# Antibody contacts on a Streptomyces Rid family hydrolase

The target is a Streptomyces Rid family hydrolase, or possibly one domain of it: MAADRRRPAGTHAPPVTVRGWDLPACRRGDLAGQVAQALRNAAVGLAGAGASFADVLRLTFYVTQWSPEKIGDFMAGVEAVAEEIGLGIPMPPASLIGVDCLFEPDVLVEVEATAMVD

The starting binder is an antibody Fv: VH: QVQLVQSGAEVKKPGSSVKVSCKASGGTFGYLAISWVRQAPGQGLEWMGGINRLFGIINYAQKFQGRVTITADESTSTAYMELSSLRSEDTAVYYCAREGLSETDGRLRNTFGLAIWGQGTTVTVSS VL: QSALTQPASVSASPGQSITISCTGTSSDVRYLLFVSWYQQHPGKAPKLLIFDVNKRPSGVSHRFSGSKSGNTASLTISGLQAEDEADYYCSSSSVFYPPVFGTGTKVTVL

The two are predicted to dock like this:
């Protein structure tokens, strides 16, 4: 192959952003379960883009009707799935943002992951 | 069972620095927060700073901002606290401590309490 | 730096019950979300007695109980014993940040 189809040396591909949330309503009212499934779905999206959680530079979590009492359920969801999806320690820079609602009334959390694909 | 083992006692002169280590034995730190807490003779517990491992951030108490540095080496499961520009009032026992996990509703949950403490490191600052 | 006030000391006779208060400021409703209590004997590291307001770690006696009402958390020690003579600290954490410690209470068994 005479031409290299890869990026020119010394440049980076643009970052990719994937999103995850729990579309099935089988975890209605279960923030911990929805956080875990949202992260699994983000991991699938990353894999489809040729990336993994090892490539993630930033995470953003949008949680409906946020209150401090929900942090325990949120963390339980992350911890339950972290090893499975290869989420690093420490976690990439992350924000948790409270919102009034998301796309579907039963969706309690949406995760957004931004990764650098080489 | 995870244990936290700290480095030994130190005697320091004013103006110098001290670096205390805290090694996790029998496990790792995981996503659990690590805190550094000191106690001067006859005084209460005073939080100095810590690592929020869920979000990967380090926070320092305002009183120590600019003098304290907290780091961790994941390959050795060791956390460090360095306090610079030592004064006599920095004479204290310095503890590292980690949050715990407890089963609730069939899930392991962060206790948000410091369940595991190191044995403490006595730092004496005198001329 | 301490936003959590405790009585300086409490004393009682063996077999009695005592309650230690831990009061946050009314202007910061985030305090007392995840309340912990620690016991510290002289020369020893603190030991976690209570977490999440009222939960006991494995191995902690049922004589220790916790509660919360408004801006005040309480630790109750029932059936006071000689080994309960120690310093007791409350602590509270807020979202994302480590604990704020109370001022401490010395418990004396008479």
């Amino acid at each position: 192959m005479a031409a290299d189809r890869r990026r020119p040396a010394g440049t980076h591909a643009p970052p990719v952003t994937v999103r995850g949330w729990d579309l099935p309503a089988c975890r209605r009212g279960d923030l911990a379960g929805q956080v875990a499934q949202a992260l699994r779905n983000a991991a699938v999206g990353l894999a489809g883009a040729g990336a993994s959680f090892a490539d993630v530079l930033r995470l953003t979590f949008y949680v409906t009707q946020w209150s401090p009492e929900k942090i325990g359920d949120f963390m339980a969801g992350v911890e339950a799935v972290a090893e499975e999806i290869g989420l690093g320690i420490p976690m990439p820079p992350a924000s948790l943002i409270g919102v009034d609602c998301l796309f579907e009334p039963d969706v309690l959390v949406e995760v957004e992951a931004t990764a650098m694909v080489d | 069972q995870v244990q936290l083992v700290q480095s030994g006692a130190e005697v320091k002169k004013p103006g110098s620095s001290v670096k205390v280590s805290c090694k996790a034995s029998g496990g790792t730190f995981g996503y659990l927060a690590i805190s550094w807490v000191r106690q001067a003779p006859g005084q209460g517990l005073e939080w100095m700073g810590g690592i929020n491992r869920l979000f990967g951030i380090i926070n320092y108490a305002q009183k120590f901002q600019g003098r304290v540095t907290i780091t961790a080496d994941e390959s050795t499961s060791t956390a460090y606290m360095e306090l610079s520009s030592l004064r006599s009032e920095d004479t204290a026992v310095y503890y590292c401590a980690r949050e715990g996990l407890s089963e609730t509703d069939g899930r392991l949950r962060n206790t948000f309490g410091l369940a595991i403490w190191g044995q403490g490191t006595t730092v004496t600052v005198s001329s | 730096q301490s936003a959590l006030t405790q009585p300086a000391s409490v004393s009682a006779s063996p077999g009695q019950s005592i309650t230690i208060s831990c009061t946050g400021t009314s202007s910061d409703v985030r305090y007392l979300l995840f309340v912990s209590w620690y016991q510290q004997h002289p020369g020893k590291a603190p030991k976690l007695l209570i977490f999440d307001v009222n939960k006991r770690p494995s191995g902690v006696s049922h004589r220790f109980s916790g509660s919360k009402s408004g801006n005040t958390a309480s630790l109750t020690i029932s059936g006071l014993q000689a080994e309960d003579e120690a310093d007791y600290y409350c602590s509270s954490s807020s979202v994302f940040y480590p604990p704020v410690f109370g001022t401490g209470t010395k418990v004396t068994v008479l």

The site centres on a helical stretch of the target from Pro68 to Ala82, where hydrophobic Ile71, Phe74, Met75 and Val78 alternate with acidic Glu69, Asp73 and Glu79. It also takes in the loop from Leu87 to Met91, the strand residues Ala94 and Leu96, and a separate patch around Asp30.

All structures here are predicted, and every verdict on binding is computed from them rather than measured. Numbering is sequential along each chain. Antibody residues are marked heavy-chain or light-chain, and unmarked residues belong to the target. Each mutant is built on and compared with the reference, the best design so far.

## The hydrophobic patch and the CDR3 loops

The first mutant combines heavy-chain Y31N and L54R. The original tyrosine lies against Ala82, Leu87, Ile89 and Met91 and hydrogen-bonds to the backbone of Leu87 and Gly88, while the leucine rests on Phe74, Met75, Val78 and Met91. The pair is predicted to destabilize the complex greatly, leaving no reliable binding geometry. Asparagine probably cannot fill the ring's space, and arginine brings charge to a nonpolar surface.

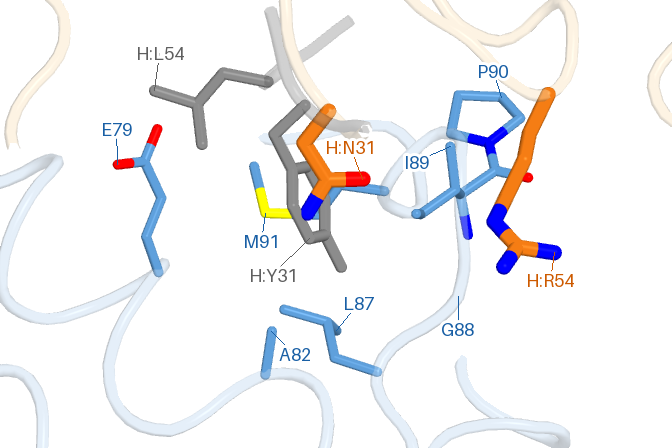
Heavy-chain Y31N and L54R are overlaid on the reference pose near Ala82 and Leu87 to Met91, with old side chains gray, new ones orange and target residues blue. Only one of the repeated predictions is pictured each time, with dashes for its possible hydrogen bonds; some don't hold up in repeat predictions, and the text doesn't count them.

Heavy-chain N110E replaces an asparagine that contacts Met75, and light-chain F96W enlarges a ring that grazes Ile71. A large destabilization is predicted, and the antibody's position becomes uncertain. Glutamate may be unwelcome on an already acidic helix, or tryptophan may be too bulky.

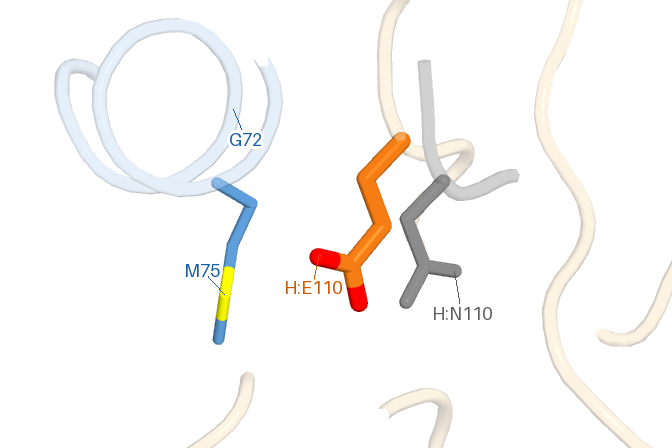
Heavy-chain N110E is shown with Gly72 and Met75.

Heavy-chain L108K and light-chain F96S alter two peripheral residues, a leucine that brushes Ala76 and Glu79 and the same phenylalanine near Ile71. This mutant is predicted to stabilize the complex and becomes the reference. The lysine only skims Ala76, and the serine makes no lasting contact, so direct contacts do not explain the gain. Added positive charge near the acidic helix, or less bulk in CDR-L3, might contribute.

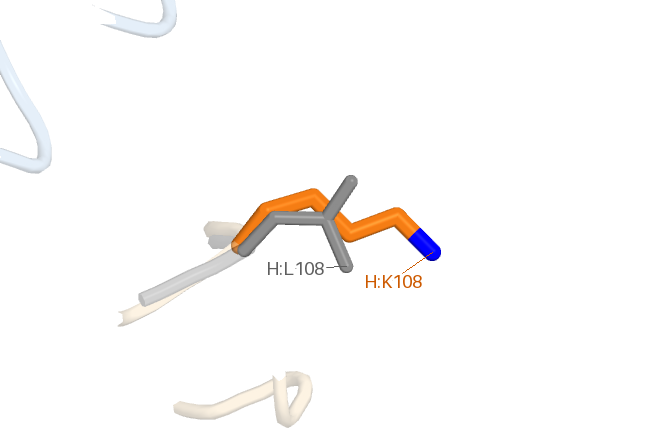
Heavy-chain L108K is shown with no target residue close enough to draw.

## Heavy-chain contacts along the helix

Heavy-chain Y31I is paired with heavy-chain R109E. In the new reference, the tyrosine covers Val78, Glu79, Ala82, Gly88 and Ile89 and keeps its backbone hydrogen bonds, while the arginine touches Ala76 and forms a salt bridge with Asp73. The edits are predicted to destabilize the complex severely, and no dependable pose emerges. Isoleucine cannot supply the tyrosine's hydrogen bonds, and glutamate would be expected to repel Asp73.

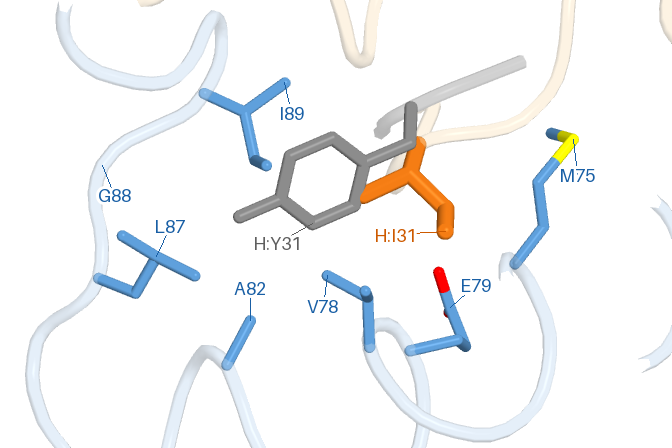
Heavy-chain Y31I is shown with Val78, Glu79, Ala82 and Leu87 to Ile89.

Heavy-chain Y31K replaces that tyrosine again, alongside heavy-chain L32H at a leucine in marginal contact with Glu79. The complex is predicted to be far less stable, with its arrangement unresolved. Lysine could complement nearby acids, but it lacks a flat ring to lay against Val78 and Ile89. The histidine's own effect cannot be separated.

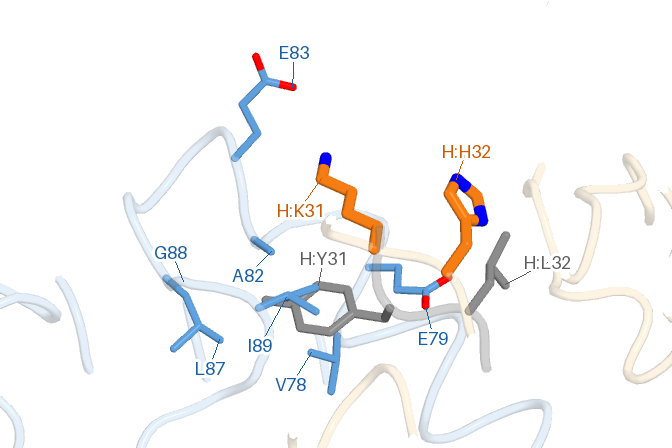
Heavy-chain Y31K and L32H are shown with Val78, Glu79, Ala82, Glu83 and Leu87 to Ile89.

Heavy-chain R107K and F112I each preserve the general character of a side chain. The arginine forms a salt bridge with Asp30 and leans on Ala32, and the phenylalanine covers Ile71, Gly72 and Met75. Together they are predicted to cause a major destabilization, with no trustworthy placement of the antibody. Shape may matter here, since lysine lacks arginine's broad guanidinium group and branched isoleucine may not lie as closely over the glycine as a ring does.

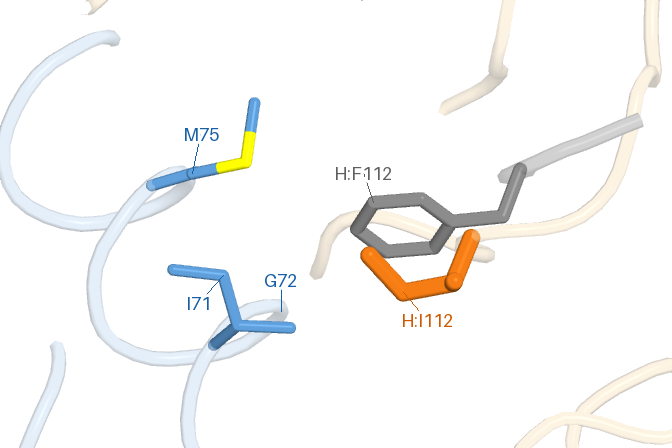
Heavy-chain F112I is shown with Ile71, Gly72 and Met75.

Heavy-chain R53S shortens an arginine at the fringe of Ile89 and Pro90, and heavy-chain N110V replaces the asparagine, which in this reference only brushes Met75. The prediction is a strongly destabilized complex without a well-defined pose. Such light contacts hardly account for the loss, though either residue might help to shape its own loop.

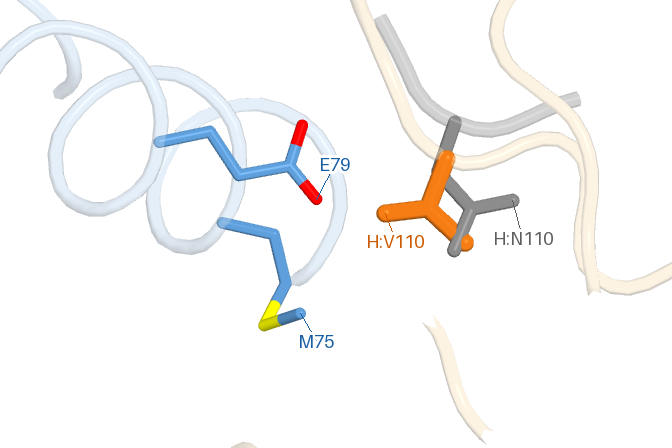
Heavy-chain N110V is shown with Met75 and Glu79.

## The flanks of the site and CDR-H2

Light-chain L33F and F34P act near the start of the helix, where the leucine meets Pro68 and Glu69 and the phenylalanine meets Ile71. This pair is predicted to destabilize the complex. The new phenylalanine keeps Pro68 but loses Glu69, and the proline has no persistent target contact. Reduced cover of Ile71 is a likely cause, and proline may also distort CDR-L1.

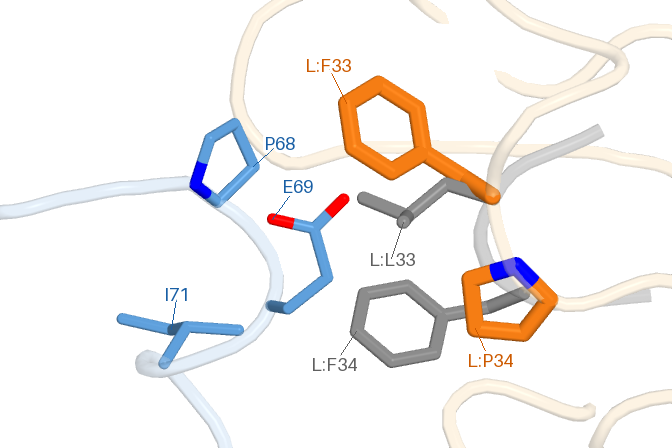
Light-chain L33F and F34P are shown with Pro68, Glu69 and Ile71.

Heavy-chain F55A removes a ring that sits against Met91 and Ala94, while heavy-chain L101F enlarges a residue just within reach of Glu79. Predicted stability falls sharply, and the model cannot place the antibody with confidence. Alanine would probably leave a hydrophobic gap, and the added ring could crowd the helix.

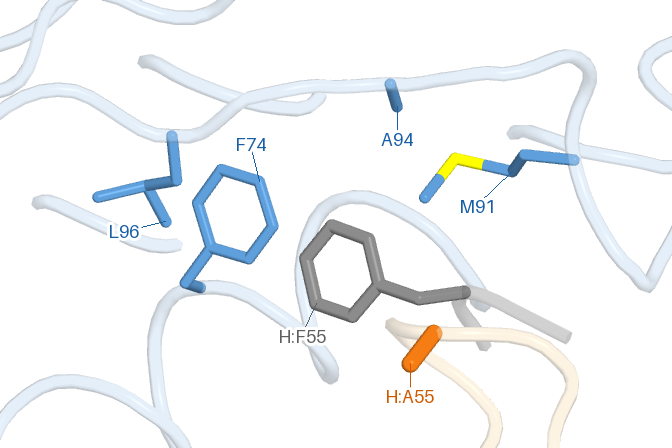
Heavy-chain F55A is shown with Phe74, Met91, Ala94 and Leu96.

Heavy-chain R53E and R107A replace the arginine bordering Ile89 and Pro90 and the one that engages Asp30 and Ala32. They are predicted to destabilize the complex greatly, and the pose is indeterminate. Alanine cannot form the salt bridge, and both edits make the antibody more negative, which probably suits this acidic site poorly.

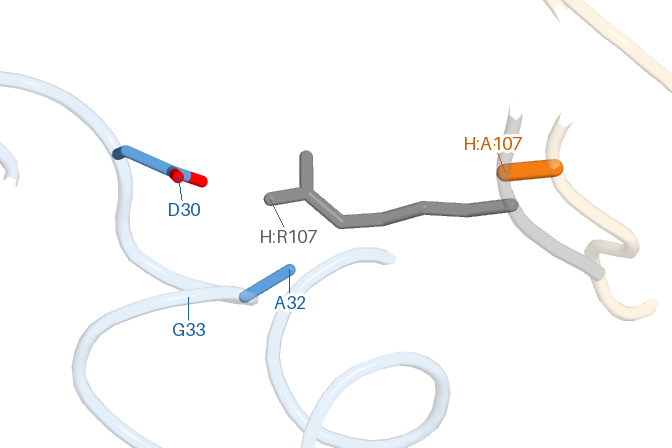
Heavy-chain R107A is overlaid on the reference pose beside Asp30, Ala32 and Gly33.

Light-chain F34G and V95S take away the ring against Ile71 and a valine against Pro68. A steep loss of stability is predicted, with no credible docking arrangement. Neither glycine nor serine offers much nonpolar surface, so this end of the helix is probably left poorly covered.

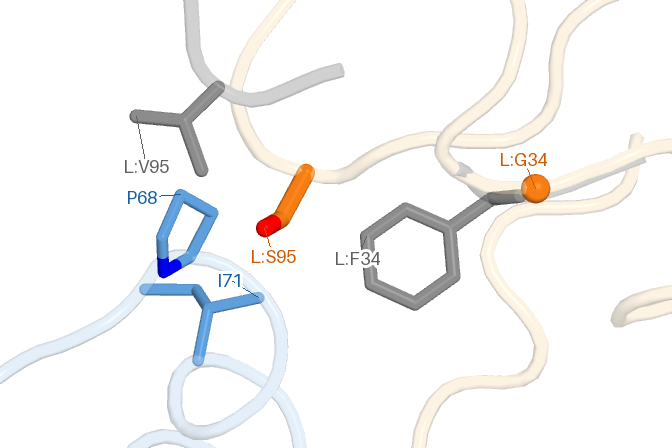
Light-chain F34G and V95S are overlaid on the reference pose near Pro68 and Ile71.

Heavy-chain L54Q comes with heavy-chain L101R. The first leucine nestles among Phe74, Met75 and Met91, with a backbone-to-backbone hydrogen bond to Met91, and the second lies at the edge of Glu79. The mutant is predicted to destabilize the complex heavily and yields no reliable pose. A polar amide in the hydrophobic patch is a plausible cause, and any attraction between the arginine and Glu79 appears insufficient to compensate.

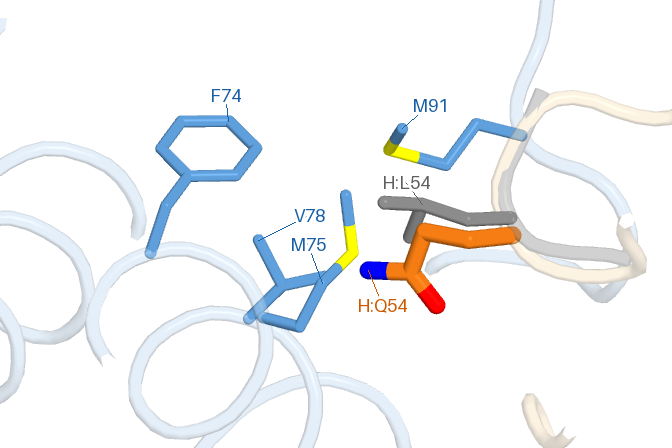
Heavy-chain L54Q is shown with Phe74, Met75, Val78 and Met91.

## The CDR1 loops and their partners

Heavy-chain L32Q changes the leucine that grazes Glu79, and light-chain N54S changes a CDR-L2 residue with no regular target contact. The combination is predicted to stabilize the complex, and it becomes the reference. The glutamine hydrogen-bonds to Glu79 and the serine stays clear of the target, while heavy-chain Tyr31 loses its hydrogen bond to Leu87. Giving the carboxylate a polar partner is the likeliest benefit, although neither edit is tested alone.

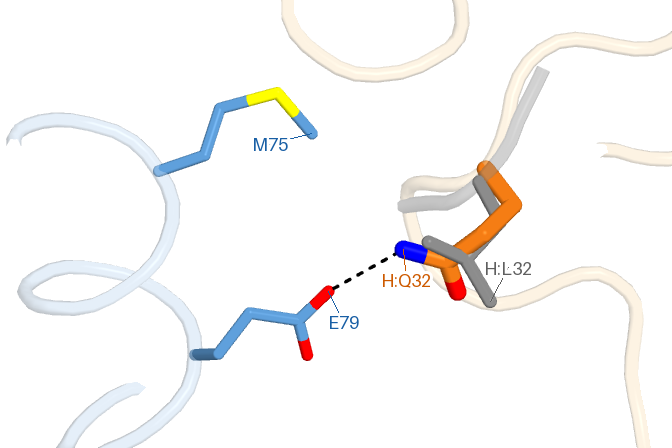
Heavy-chain L32Q is shown with Met75 and Glu79.

Light-chain L33A trims the leucine against Pro68 and Glu69, and light-chain V95L lengthens the valine, which now rests on Ile71. The complex is predicted to be strongly destabilized, and its geometry is no longer clear. Both replacements are nonpolar, which suggests a problem of fit, with alanine too short or leucine too large.

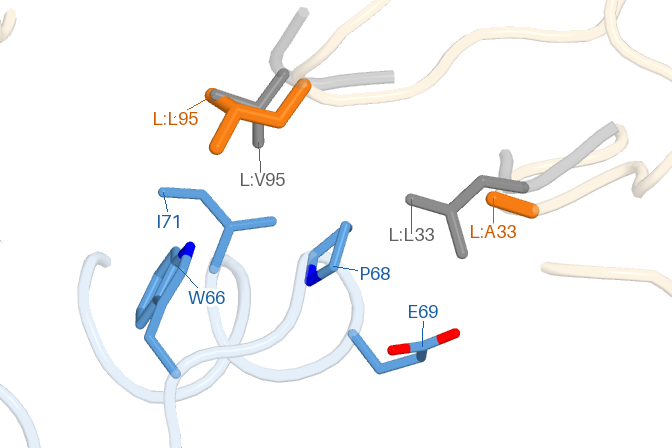
Light-chain L33A and V95L are shown with Trp66, Pro68, Glu69 and Ile71.

Heavy-chain Y31F removes the hydroxyl from the tyrosine that spans Val78 to Ile89 and still hydrogen-bonds to the Gly88 backbone. With it, heavy-chain L54Y replaces the leucine among Phe74, Met75 and Met91. A large destabilization is predicted. The phenylalanine retains Glu79, Ala82 and Ile89 but loses Val78 and Gly88, including the hydrogen bond. The new tyrosine adds Val78 to the leucine's contacts but lacks the backbone bond to Met91, perhaps because its bulk displaces the loop. Hydrophobic contact alone seems insufficient here.

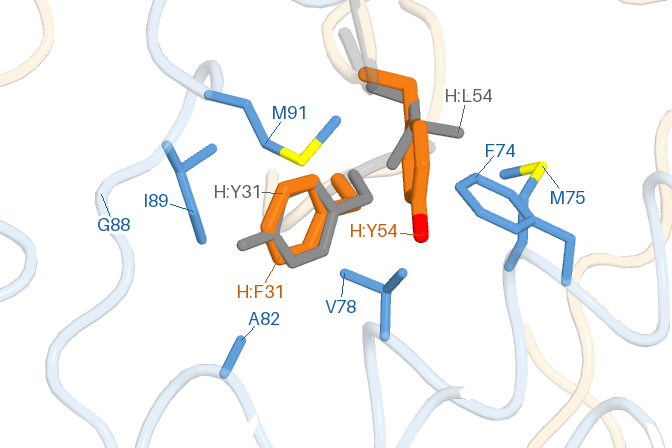
Heavy-chain Y31F and L54Y are shown with Phe74, Met75, Val78, Ala82, Gly88, Ile89 and Met91.

## The interface as a whole

The best design carries heavy-chain L32Q and L108K with light-chain N54S and F96S. Its complex is predicted to be far more stable than the starting one, with moderate confidence in the modelled interface.

Its sequence is: VH: QVQLVQSGAEVKKPGSSVKVSCKASGGTFGYQAISWVRQAPGQGLEWMGGINRLFGIINYAQKFQGRVTITADESTSTAYMELSSLRSEDTAVYYCAREGLSETDGRKRNTFGLAIWGQGTTVTVSS VL: QSALTQPASVSASPGQSITISCTGTSSDVRYLLFVSWYQQHPGKAPKLLIFDVSKRPSGVSHRFSGSKSGNTASLTISGLQAEDEADYYCSSSSVSYPPVFGTGTKVTVL

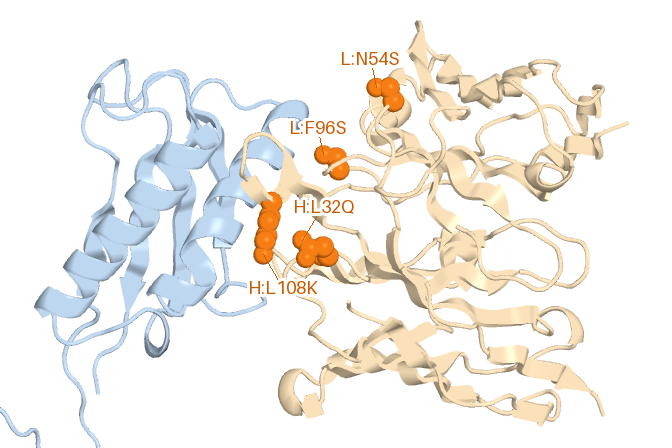
The final complex shows the target in pale blue and the antibody in pale orange, with side chains that differ from the start as orange spheres.

Because every mutant carries paired edits, the preferences at individual positions remain inferences. The predictions favor a closely fitted hydrophobic centre: heavy-chain Tyr31 for both its ring and its hydrogen bond to Gly88, heavy-chain Leu54 and Phe55 around Met91, and heavy-chain Phe112 over Ile71, Gly72 and Met75. Light-chain Leu33, Phe34 and Val95 supply nonpolar cover around Pro68 and Ile71. The target's acids appear best met by heavy-chain Arg107 at Asp30, heavy-chain Arg109 at Asp73 and a hydrogen-bond donor such as heavy-chain Gln32 at Glu79.

The predictions disfavor new acidic residues, polar side chains in the hydrophobic patch, and changes in the size or shape of the central residues. The predicted gains come from positions with little or no initial contact, although even there, replacing heavy-chain Arg53 or Leu101 accompanies large losses, as does replacing heavy-chain Asn110 beside Met75.